# Editing an antibody Fv against YtxJ

An aspartate juts from a helix near the C terminus of the target, the bacillithiol system redox-active protein YtxJ from the Bacteroidota/Chlorobiota group. With its neighbours it forms an acidic patch, flanked by strands and loops.

Target sequence: MNWIPLTTETQLSEIKESSVTKPVVIFKHSTRCSISAVAKSRLERAAAPETISFYYLDLIKFRDISNRIAADFNVEHESPQVLLIRNGECVYDESHSGISMDEIVDHSN

Starting antibody Fv: VH: EVKLQESGGGLVQPGGSMKLSCVASGFTFKYYEMSWVRQSPEKGLEWVAEIRKKSKNYATHYAESVKGKFIISRDDSKSRLYLQMNSLRAEDTGIYYCVLAKSRRHGLDYWGQGTSVTVSS VL: DIQLTQSPAFMAASPGEKVTITCSVSSSLKNVFLHWYQQKSETSPKPWIYGTSRLISGVPVRFSGSGSGTSYSLTISSMEAEDAATYYCQQSSSSPYTFGGGTKLEIK

Modelled complex:
Amino acid sequence: MNWIPLTTETQLSEIKESSVTKPVVIFKHSTRCSISAVAKSRLERAAAPETISFYYLDLIKFRDISNRIAADFNVEHESPQVLLIRNGECVYDESHSGISMDEIVDHSN
Amino acid sequence: EVKLQESGGGLVQPGGSMKLSCVASGFTFKYYEMSWVRQSPEKGLEWVAEIRKKSKNYATHYAESVKGKFIISRDDSKSRLYLQMNSLRAEDTGIYYCVLAKSRRHGLDYWGQGTSVTVSS
Amino acid sequence: DIQLTQSPAFMAASPGEKVTITCSVSSSLKNVFLHWYQQKSETSPKPWIYGTSRLISGVPVRFSGSGSGTSYSLTISSMEAEDAATYYCQQSSSSPYTFGGGTKLEIK
């Protein structure tokens, strides 16, 4: 699992642009939440496809970027949360115990 | 291949009840929100109800015209969607479709063939 | 609730004519949430155009969609007999995901 840290607003613009050719997953993670830690561990154990880029957002450090994601993609914030981005738009989101690599991949096809 | 097959329609008297069923195949049913849409000559196409997946607590939304009368439900283990219709009136007559949207940005991607409901005295 | 009004309710067109069907929406939409369906007698509606202008696979290129905000249209550049059908617009921006009243298109 090769996480790309999401730490700047410039990266958010890059995600929108790159999602035209390759789907992007944004994982919102709280480092202080056990549910979030379980979700992160499950994603890391799964066989991540090379056809998707995986970004990791630390909600404790980067709340401003988290708020921008909710506004820009029209998706209510949840923690933990995954967003699947294609063509600059969120096409799928999932939260908490529902986060599953199999479901993410199913929706990316 | 995605397939949706409705059943349970027929003739019912005003005030009566009826339960529709939809069997789904060709996709992982539990990963998707499901809806019912109905059609009549007088009203055309009308979105009726939606049920979300388990991770969204099976949350439901209804058209105002059926709120309090109809109950949408699902059984993920059987890949089935249901619509319990109560207090039926002539205006509920129509063809009822089981529908799937993979994304709100694509509209209703898959439709069943429909099941006919006639509410007549 | 977002209301969709289609115009005309009925029209007939000769082979080769340009056809335009309109859908007026009571609240501004983002283009990605406006869709069109084709329905022929005795069959369920078929997805036809999604996100205002994107053709479903297999839809003839003589069909196009356009519009923004509160005004959308479906256009057939050159009518063919097989295009006779009823066309519906729909919004998926907010629940309930309402439909237009339909436009019945016949061949002359």

Every structure and outcome here was computed rather than measured, so all statements about binding are predictions. Binder residues are marked HC (heavy chain) or LC (light chain), unmarked residues belong to the target, and numbering is sequential along each chain.

That aspartate, Asp106, began hydrogen-bonded to HC Thr28 and HC Tyr32, with HC Tyr31 lying alongside. Nearby, HC Lys53 formed salt bridges with Glu94 and Glu103. Each design was made from, and compared with, the best so far, called the baseline.

## HC Tyr31→Arg and LC Lys30→Thr

With HC Tyr31→Arg in CDR-H1 and LC Lys30→Thr in CDR-L1, predicted affinity fell. The tyrosine had rested against Asp102, Glu103 and Asp106, while the lysine only grazed Asn74. The edited Fv could not be placed reliably, and neither edit could be singled out.

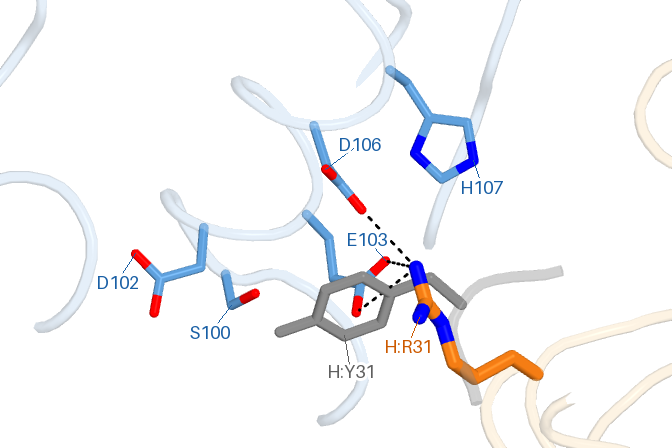
HC Tyr31→Arg beside Asp102, Glu103 and Asp106, with the old side chain gray, the new one orange and target residues blue. Here and below, any dashes link polar atoms that lie close in one sampled model; the text counts only contacts that most of the models share.

## HC Tyr32→Arg

Predicted affinity was much lower after HC Tyr32→Arg in CDR-H1. The tyrosine had hydrogen-bonded to Asp106 and leaned against His107, whereas the arginine design had no dependable pose. A positive charge looked suited to an acidic helix, but a flexible chain probably could not replace the ring's fit.

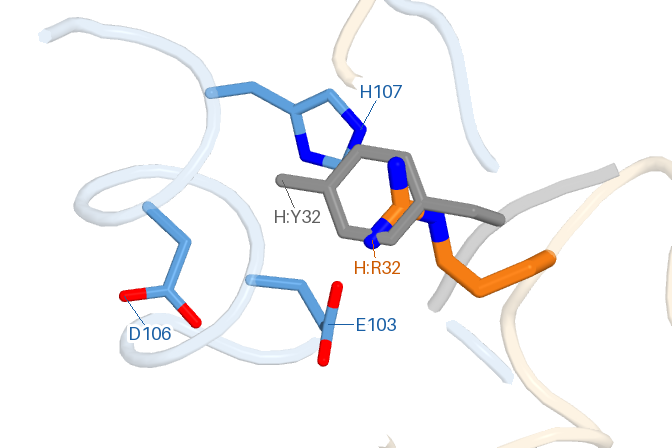
HC Tyr32→Arg near Glu103, Asp106 and His107.

## HC Tyr31→Phe

HC Tyr31→Phe left predicted affinity about the same, and the baseline stood. Phenylalanine covered Asp102, Glu103 and Asp106 just as tyrosine had, suggesting that the ring mattered here and the hydroxyl was dispensable.

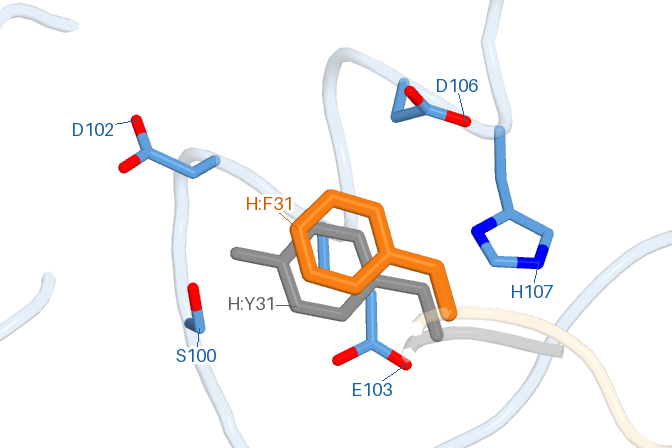
HC Tyr31→Phe beside Asp102, Glu103 and Asp106.

## HC Tyr31→Leu and LC Val32→Arg

Pairing HC Tyr31→Leu with LC Val32→Arg in CDR-L1 made predicted affinity fall sharply. No trustworthy pose emerged. Leucine may have lacked the flat face that lay on the helix, but replacing the valine, which had no stable target contact, with a bulky charge could also have interfered.

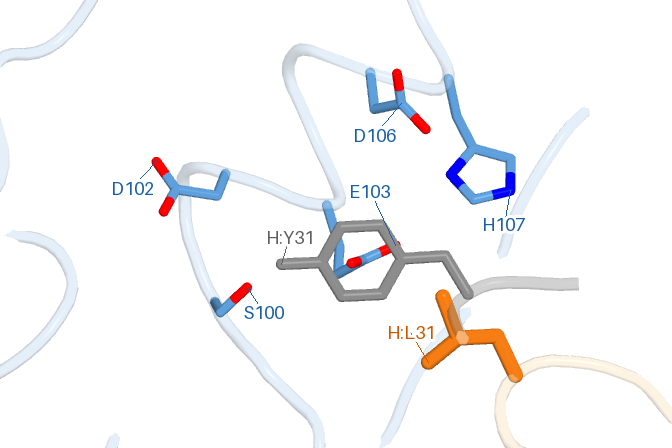
HC Tyr31→Leu beside Asp102, Glu103 and Asp106.

## HC Lys56→Asn and HC Lys102→Ile

For HC Lys56→Asn in CDR-H2 with HC Lys102→Ile in CDR-H3, predicted affinity was far lower. The lysines had only brushed Glu94 and His107, respectively, and the new placement was uncertain. Such light contacts explained little, though losing positive charge near an acidic surface may have hurt.

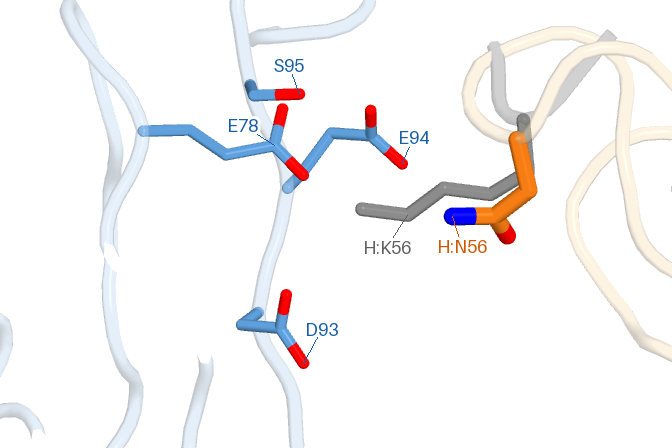
HC Lys56→Asn near Glu78, Asp93 and Glu94, with the variant laid onto the earlier design's pose.

## HC Ser103→His

Predicted affinity rose with HC Ser103→His in CDR-H3, and this design became the baseline. Serine had just reached Val91, and histidine lightly touched both Val91 and Asn109. The larger side chain may have filled space beside the strand, although these contacts hardly accounted for the gain.

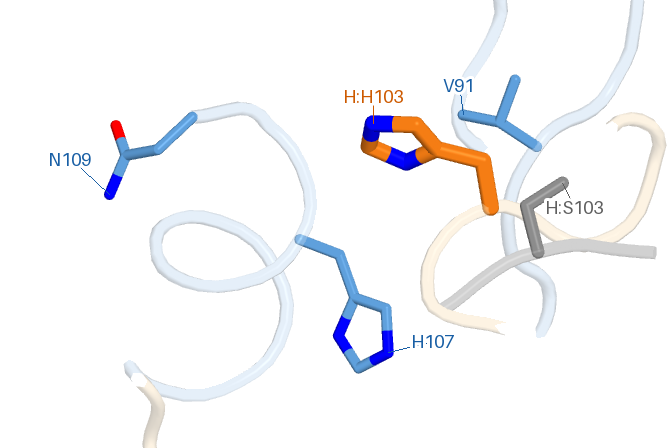
HC Ser103→His near Val91, His107 and Asn109.

## HC Tyr32→His

HC Tyr32→His gave lower predicted affinity. Histidine kept the hydrogen bond to Asp106 and the contact with His107, but HC Arg105 lost its hydrogen bond to the Phe73 backbone. The shorter ring may have satisfied the helix at some cost to the fit elsewhere.

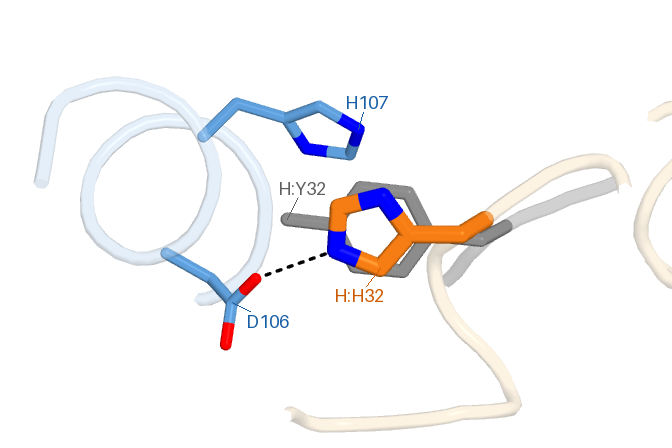
HC Tyr32→His beside Asp106 and His107.

## HC Tyr31→Arg and HC Arg105→Lys

A large fall in predicted affinity followed HC Tyr31→Arg with HC Arg105→Lys in CDR-H3. HC Arg105 had hydrogen-bonded to the backbones of Phe73 and Cys90 and rested on Asn74, whereas lysine merely skimmed Val91. HC Arg31 formed a salt bridge with Glu103 but left Asp102 and Asp106.

The pose shifted, and HC Thr28 and HC Tyr32 let go of Asp106. New CDR-H2 contacts with Asp93, Glu94 and His96 apparently did not compensate.

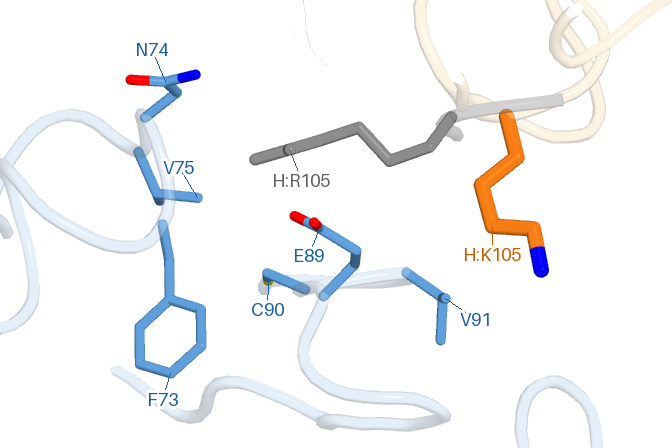
HC Arg105→Lys near Phe73, Asn74, Cys90 and Val91.

## HC Lys102→Gln and LC Lys30→Gln

Predicted affinity fell when HC Lys102→Gln was combined with LC Lys30→Gln. HC Gln102 brushed His107 as the lysine had. In this baseline LC Lys30 hydrogen-bonded to Asn74 and lay against it, while glutamine made only glancing contact. That loss or the reduced positive charge could have been responsible.

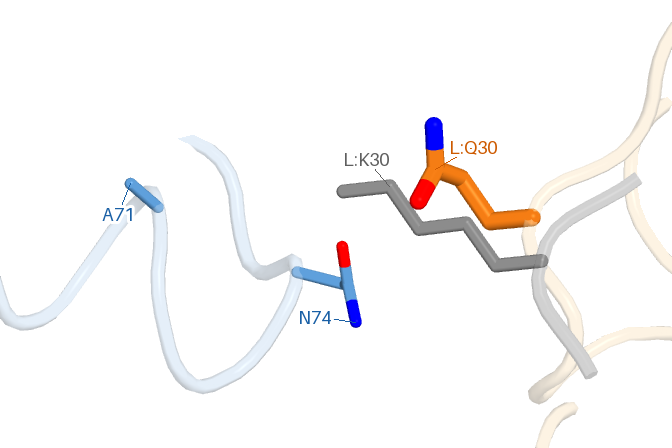
LC Lys30→Gln near Ala71 and Asn74.

## HC Tyr31→Ile and HC His103→Tyr

The design carrying HC Tyr31→Ile and HC His103→Tyr had much lower predicted affinity. It could not be positioned with confidence. Branched isoleucine may have fitted the helix poorly, or tyrosine may have been too large for histidine's place near Val91 and Asn109.

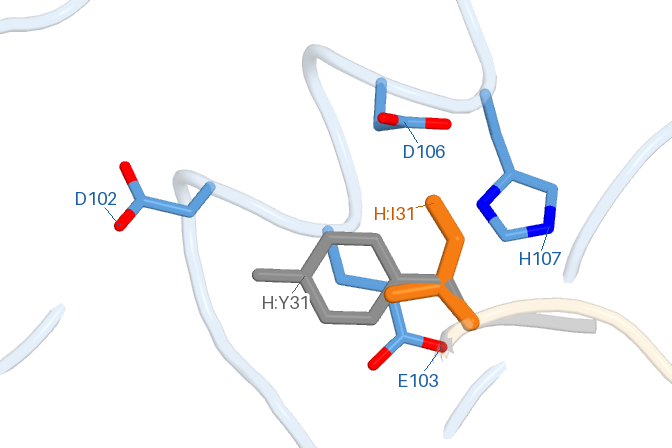
HC Tyr31→Ile near Asp102, Glu103 and Asp106, with the variant laid onto the earlier design's pose.

## HC Tyr31→Phe and HC Tyr32→Asp

Together, HC Tyr31→Phe and HC Tyr32→Asp sent predicted affinity steeply down. No reliable pose was found. Since phenylalanine alone had been tolerated, aspartate was the likelier cause: it removed the ring against His107 and replaced a hydrogen-bond donor to Asp106 with a repelling charge.

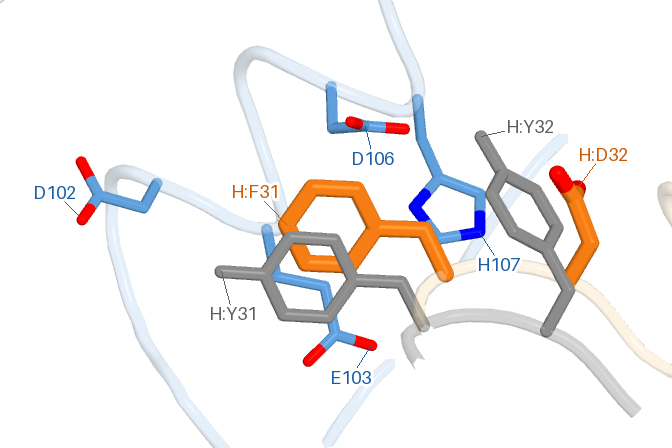
HC Tyr31→Phe and HC Tyr32→Asp near Asp102, Glu103, Asp106 and His107, with the variant laid onto the earlier design's pose.

## HC Arg105→His and HC His106→Phe

With HC Arg105→His and HC His106→Phe in CDR-H3, predicted affinity was higher, and both edits entered the baseline. HC His105 kept the Cys90 backbone bond and the contact with Asn74, trading the Phe73 backbone bond for one to the Asn74 backbone.

HC His106 had scarcely reached Glu89, but phenylalanine settled against Val91, a natural hydrophobic partner. Either edit, or both, could have supplied the gain.

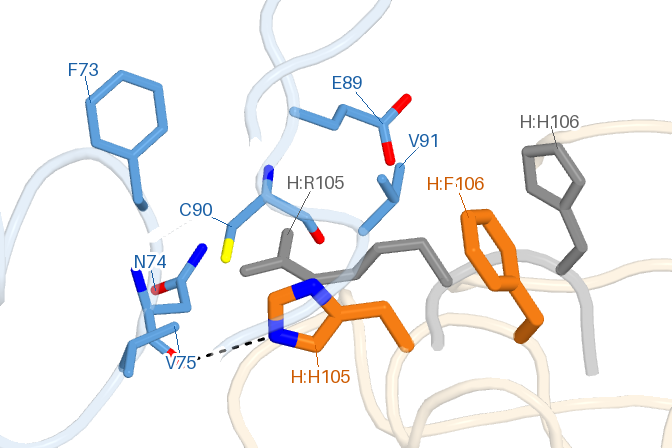
HC Arg105→His and HC His106→Phe near Phe73, Asn74, Glu89, Cys90 and Val91.

## HC Tyr31→Arg and HC Tyr32→Asp

Predicted affinity dropped far below the baseline after HC Tyr31→Arg with HC Tyr32→Asp. Arginine formed salt bridges with Glu103 and Asp106, but aspartate kept none of its tyrosine's contacts. The pose moved, and CDR-H2 exchanged salt bridges to Glu94 and Glu103 for others to Glu76, Glu78 and Asp93. Charge pairing seemed a poor substitute for the rings.

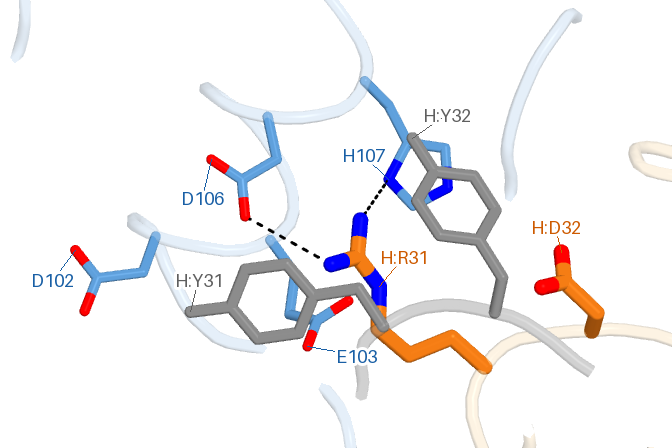
HC Tyr31→Arg and HC Tyr32→Asp near Asp102, Glu103, Asp106 and His107.

## HC Phe106→Leu and LC Phe33→Leu

HC Phe106→Leu with LC Phe33→Leu in CDR-L1 raised predicted affinity, and both were carried forward. HC Leu106 still nestled against Val91, so that contact needed no ring. LC Leu33 gave up a faint contact with Asn74, and LC Arg54 gained a hydrogen bond to the Asn87 backbone. The smaller side chains may have let the light chain settle better.

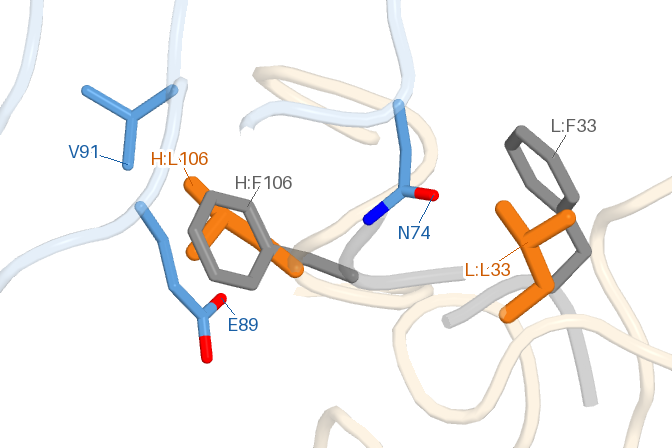
HC Phe106→Leu and LC Phe33→Leu near Asn74, Glu89 and Val91.

## HC Tyr31→His and HC Tyr32→Arg

After HC Tyr31→His and HC Tyr32→Arg, predicted affinity was far lower. Histidine touched Glu103 and hydrogen-bonded to Asp106 but left Asp102. Arginine formed a salt bridge with Asp106 and a hydrogen bond to His107, and CDR-H3 gained bonds to Asn74.

However, HC Thr28 lost Asp106, and HC Arg104 lost its salt bridge with Asp93. The new polar contacts probably came at the expense of the overall fit.

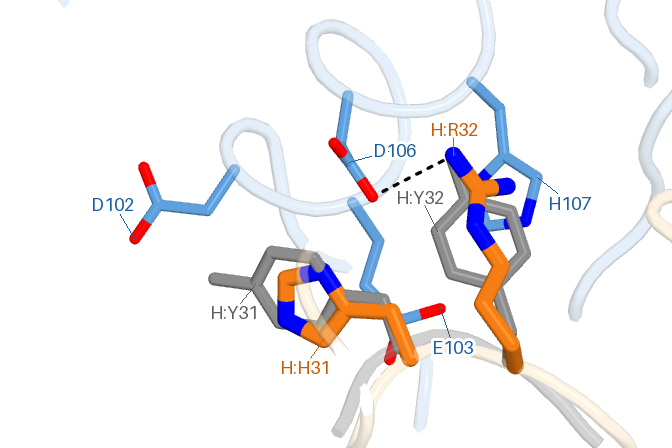
HC Tyr31→His and HC Tyr32→Arg near Asp102, Glu103, Asp106 and His107.

## HC His105→Arg

Restoring the starting residue through HC His105→Arg made predicted affinity fall heavily. Histidine's backbone bonds to Asn74 and Cys90 gave way to slight contacts. The pose shifted, pulling HC His103 off Tyr92 and Asp93 and HC Tyr31 off Asp102. Arginine had bonded well here earlier, so the edited surroundings presumably now suited the more compact histidine.

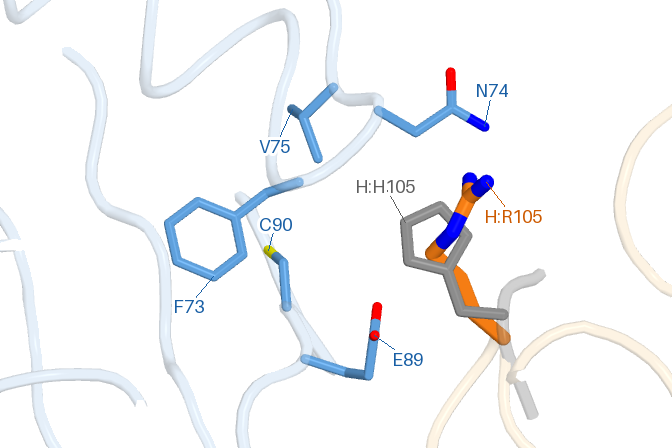
HC His105→Arg near Phe73, Asn74 and Cys90.

## HC Tyr32→Asn and LC Arg54→Tyr

Predicted affinity was much lower for HC Tyr32→Asn with LC Arg54→Tyr in CDR-L2. Asparagine hydrogen-bonded to His107 but no longer held Asp106. LC Tyr54 rested on Val20, giving up the arginine's salt bridge with Glu89 and its bond to the Asn87 backbone. HC Arg104 also lost Asp93. Both edits removed polar anchors, so either may have contributed.

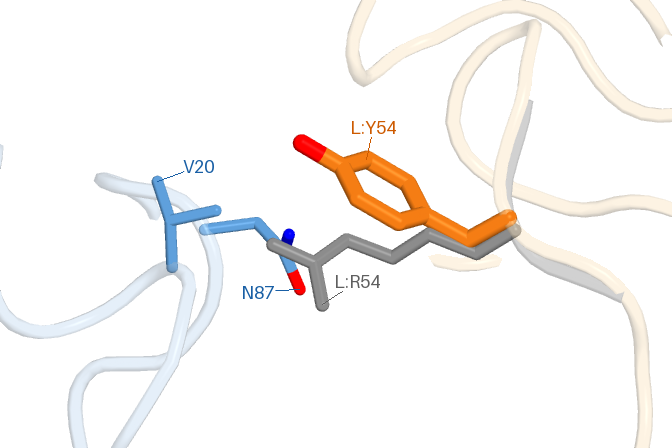
LC Arg54→Tyr near Val20 and Asn87, with the old binder laid onto the new pose.

## LC Lys30→Ser

LC Lys30→Ser left predicted affinity essentially unchanged, and it was not kept. Lysine only grazed Asn74 in this baseline, and serine did likewise, so there was apparently little to lose.

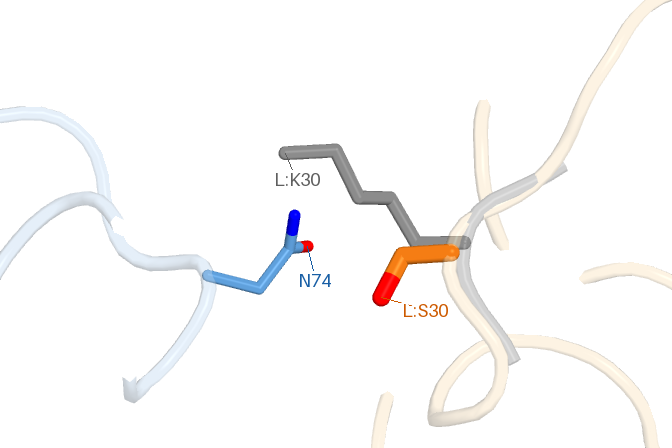
LC Lys30→Ser near Asn74.

## The best design

The best design differed from the start by HC Ser103→His, HC Arg105→His, HC His106→Leu and LC Phe33→Leu. Its predicted affinity was far higher, and its interface was modelled with confidence.

Its sequence: VH: EVKLQESGGGLVQPGGSMKLSCVASGFTFKYYEMSWVRQSPEKGLEWVAEIRKKSKNYATHYAESVKGKFIISRDDSKSRLYLQMNSLRAEDTGIYYCVLAKHRHLGLDYWGQGTSVTVSS VL: DIQLTQSPAFMAASPGEKVTITCSVSSSLKNVLLHWYQQKSETSPKPWIYGTSRLISGVPVRFSGSGSGTSYSLTISSMEAEDAATYYCQQSSSSPYTFGGGTKLEIK

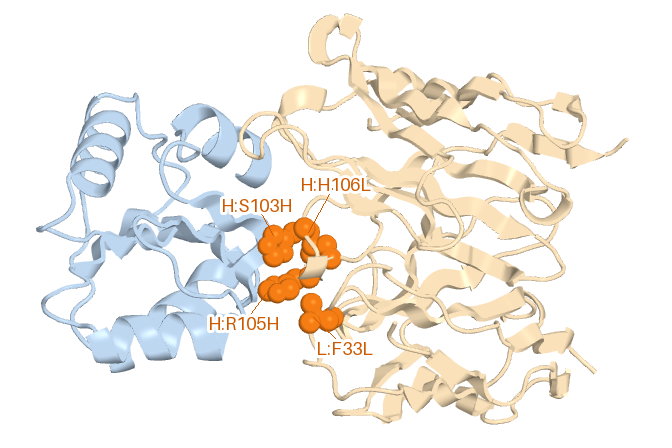
The whole final complex, with the target pale blue, the binder pale orange and side chains that differ from the start as orange spheres.

## What the predictions favored

On the helix, the predictions favored tyrosine or phenylalanine at HC 31, lying across Asp102, Glu103 and Asp106. At HC 32 they favored tyrosine, which bonded to Asp106 alongside HC Thr28 and also lay against His107.

Along the strands, they favored histidine at HC 103 for Val91, Tyr92 and Asp93, histidine at HC 105 for the Asn74 and Cys90 backbones, and a hydrophobic side chain such as leucine at HC 106 for Val91. Positive charges met the surrounding acids: HC Lys53 at Glu94 and Glu103, HC Lys56 at Glu94, HC Arg104 at Asp93 and LC Arg54 at Glu89.

The changes to avoid were trading the CDR-H1 rings for charged or smaller side chains, placing an acid opposite Asp106, and returning arginine to HC 105 in the edited loop. Designs that removed the HC lysines or LC Arg54 also had lower predicted affinity, though none of those edits was tested alone.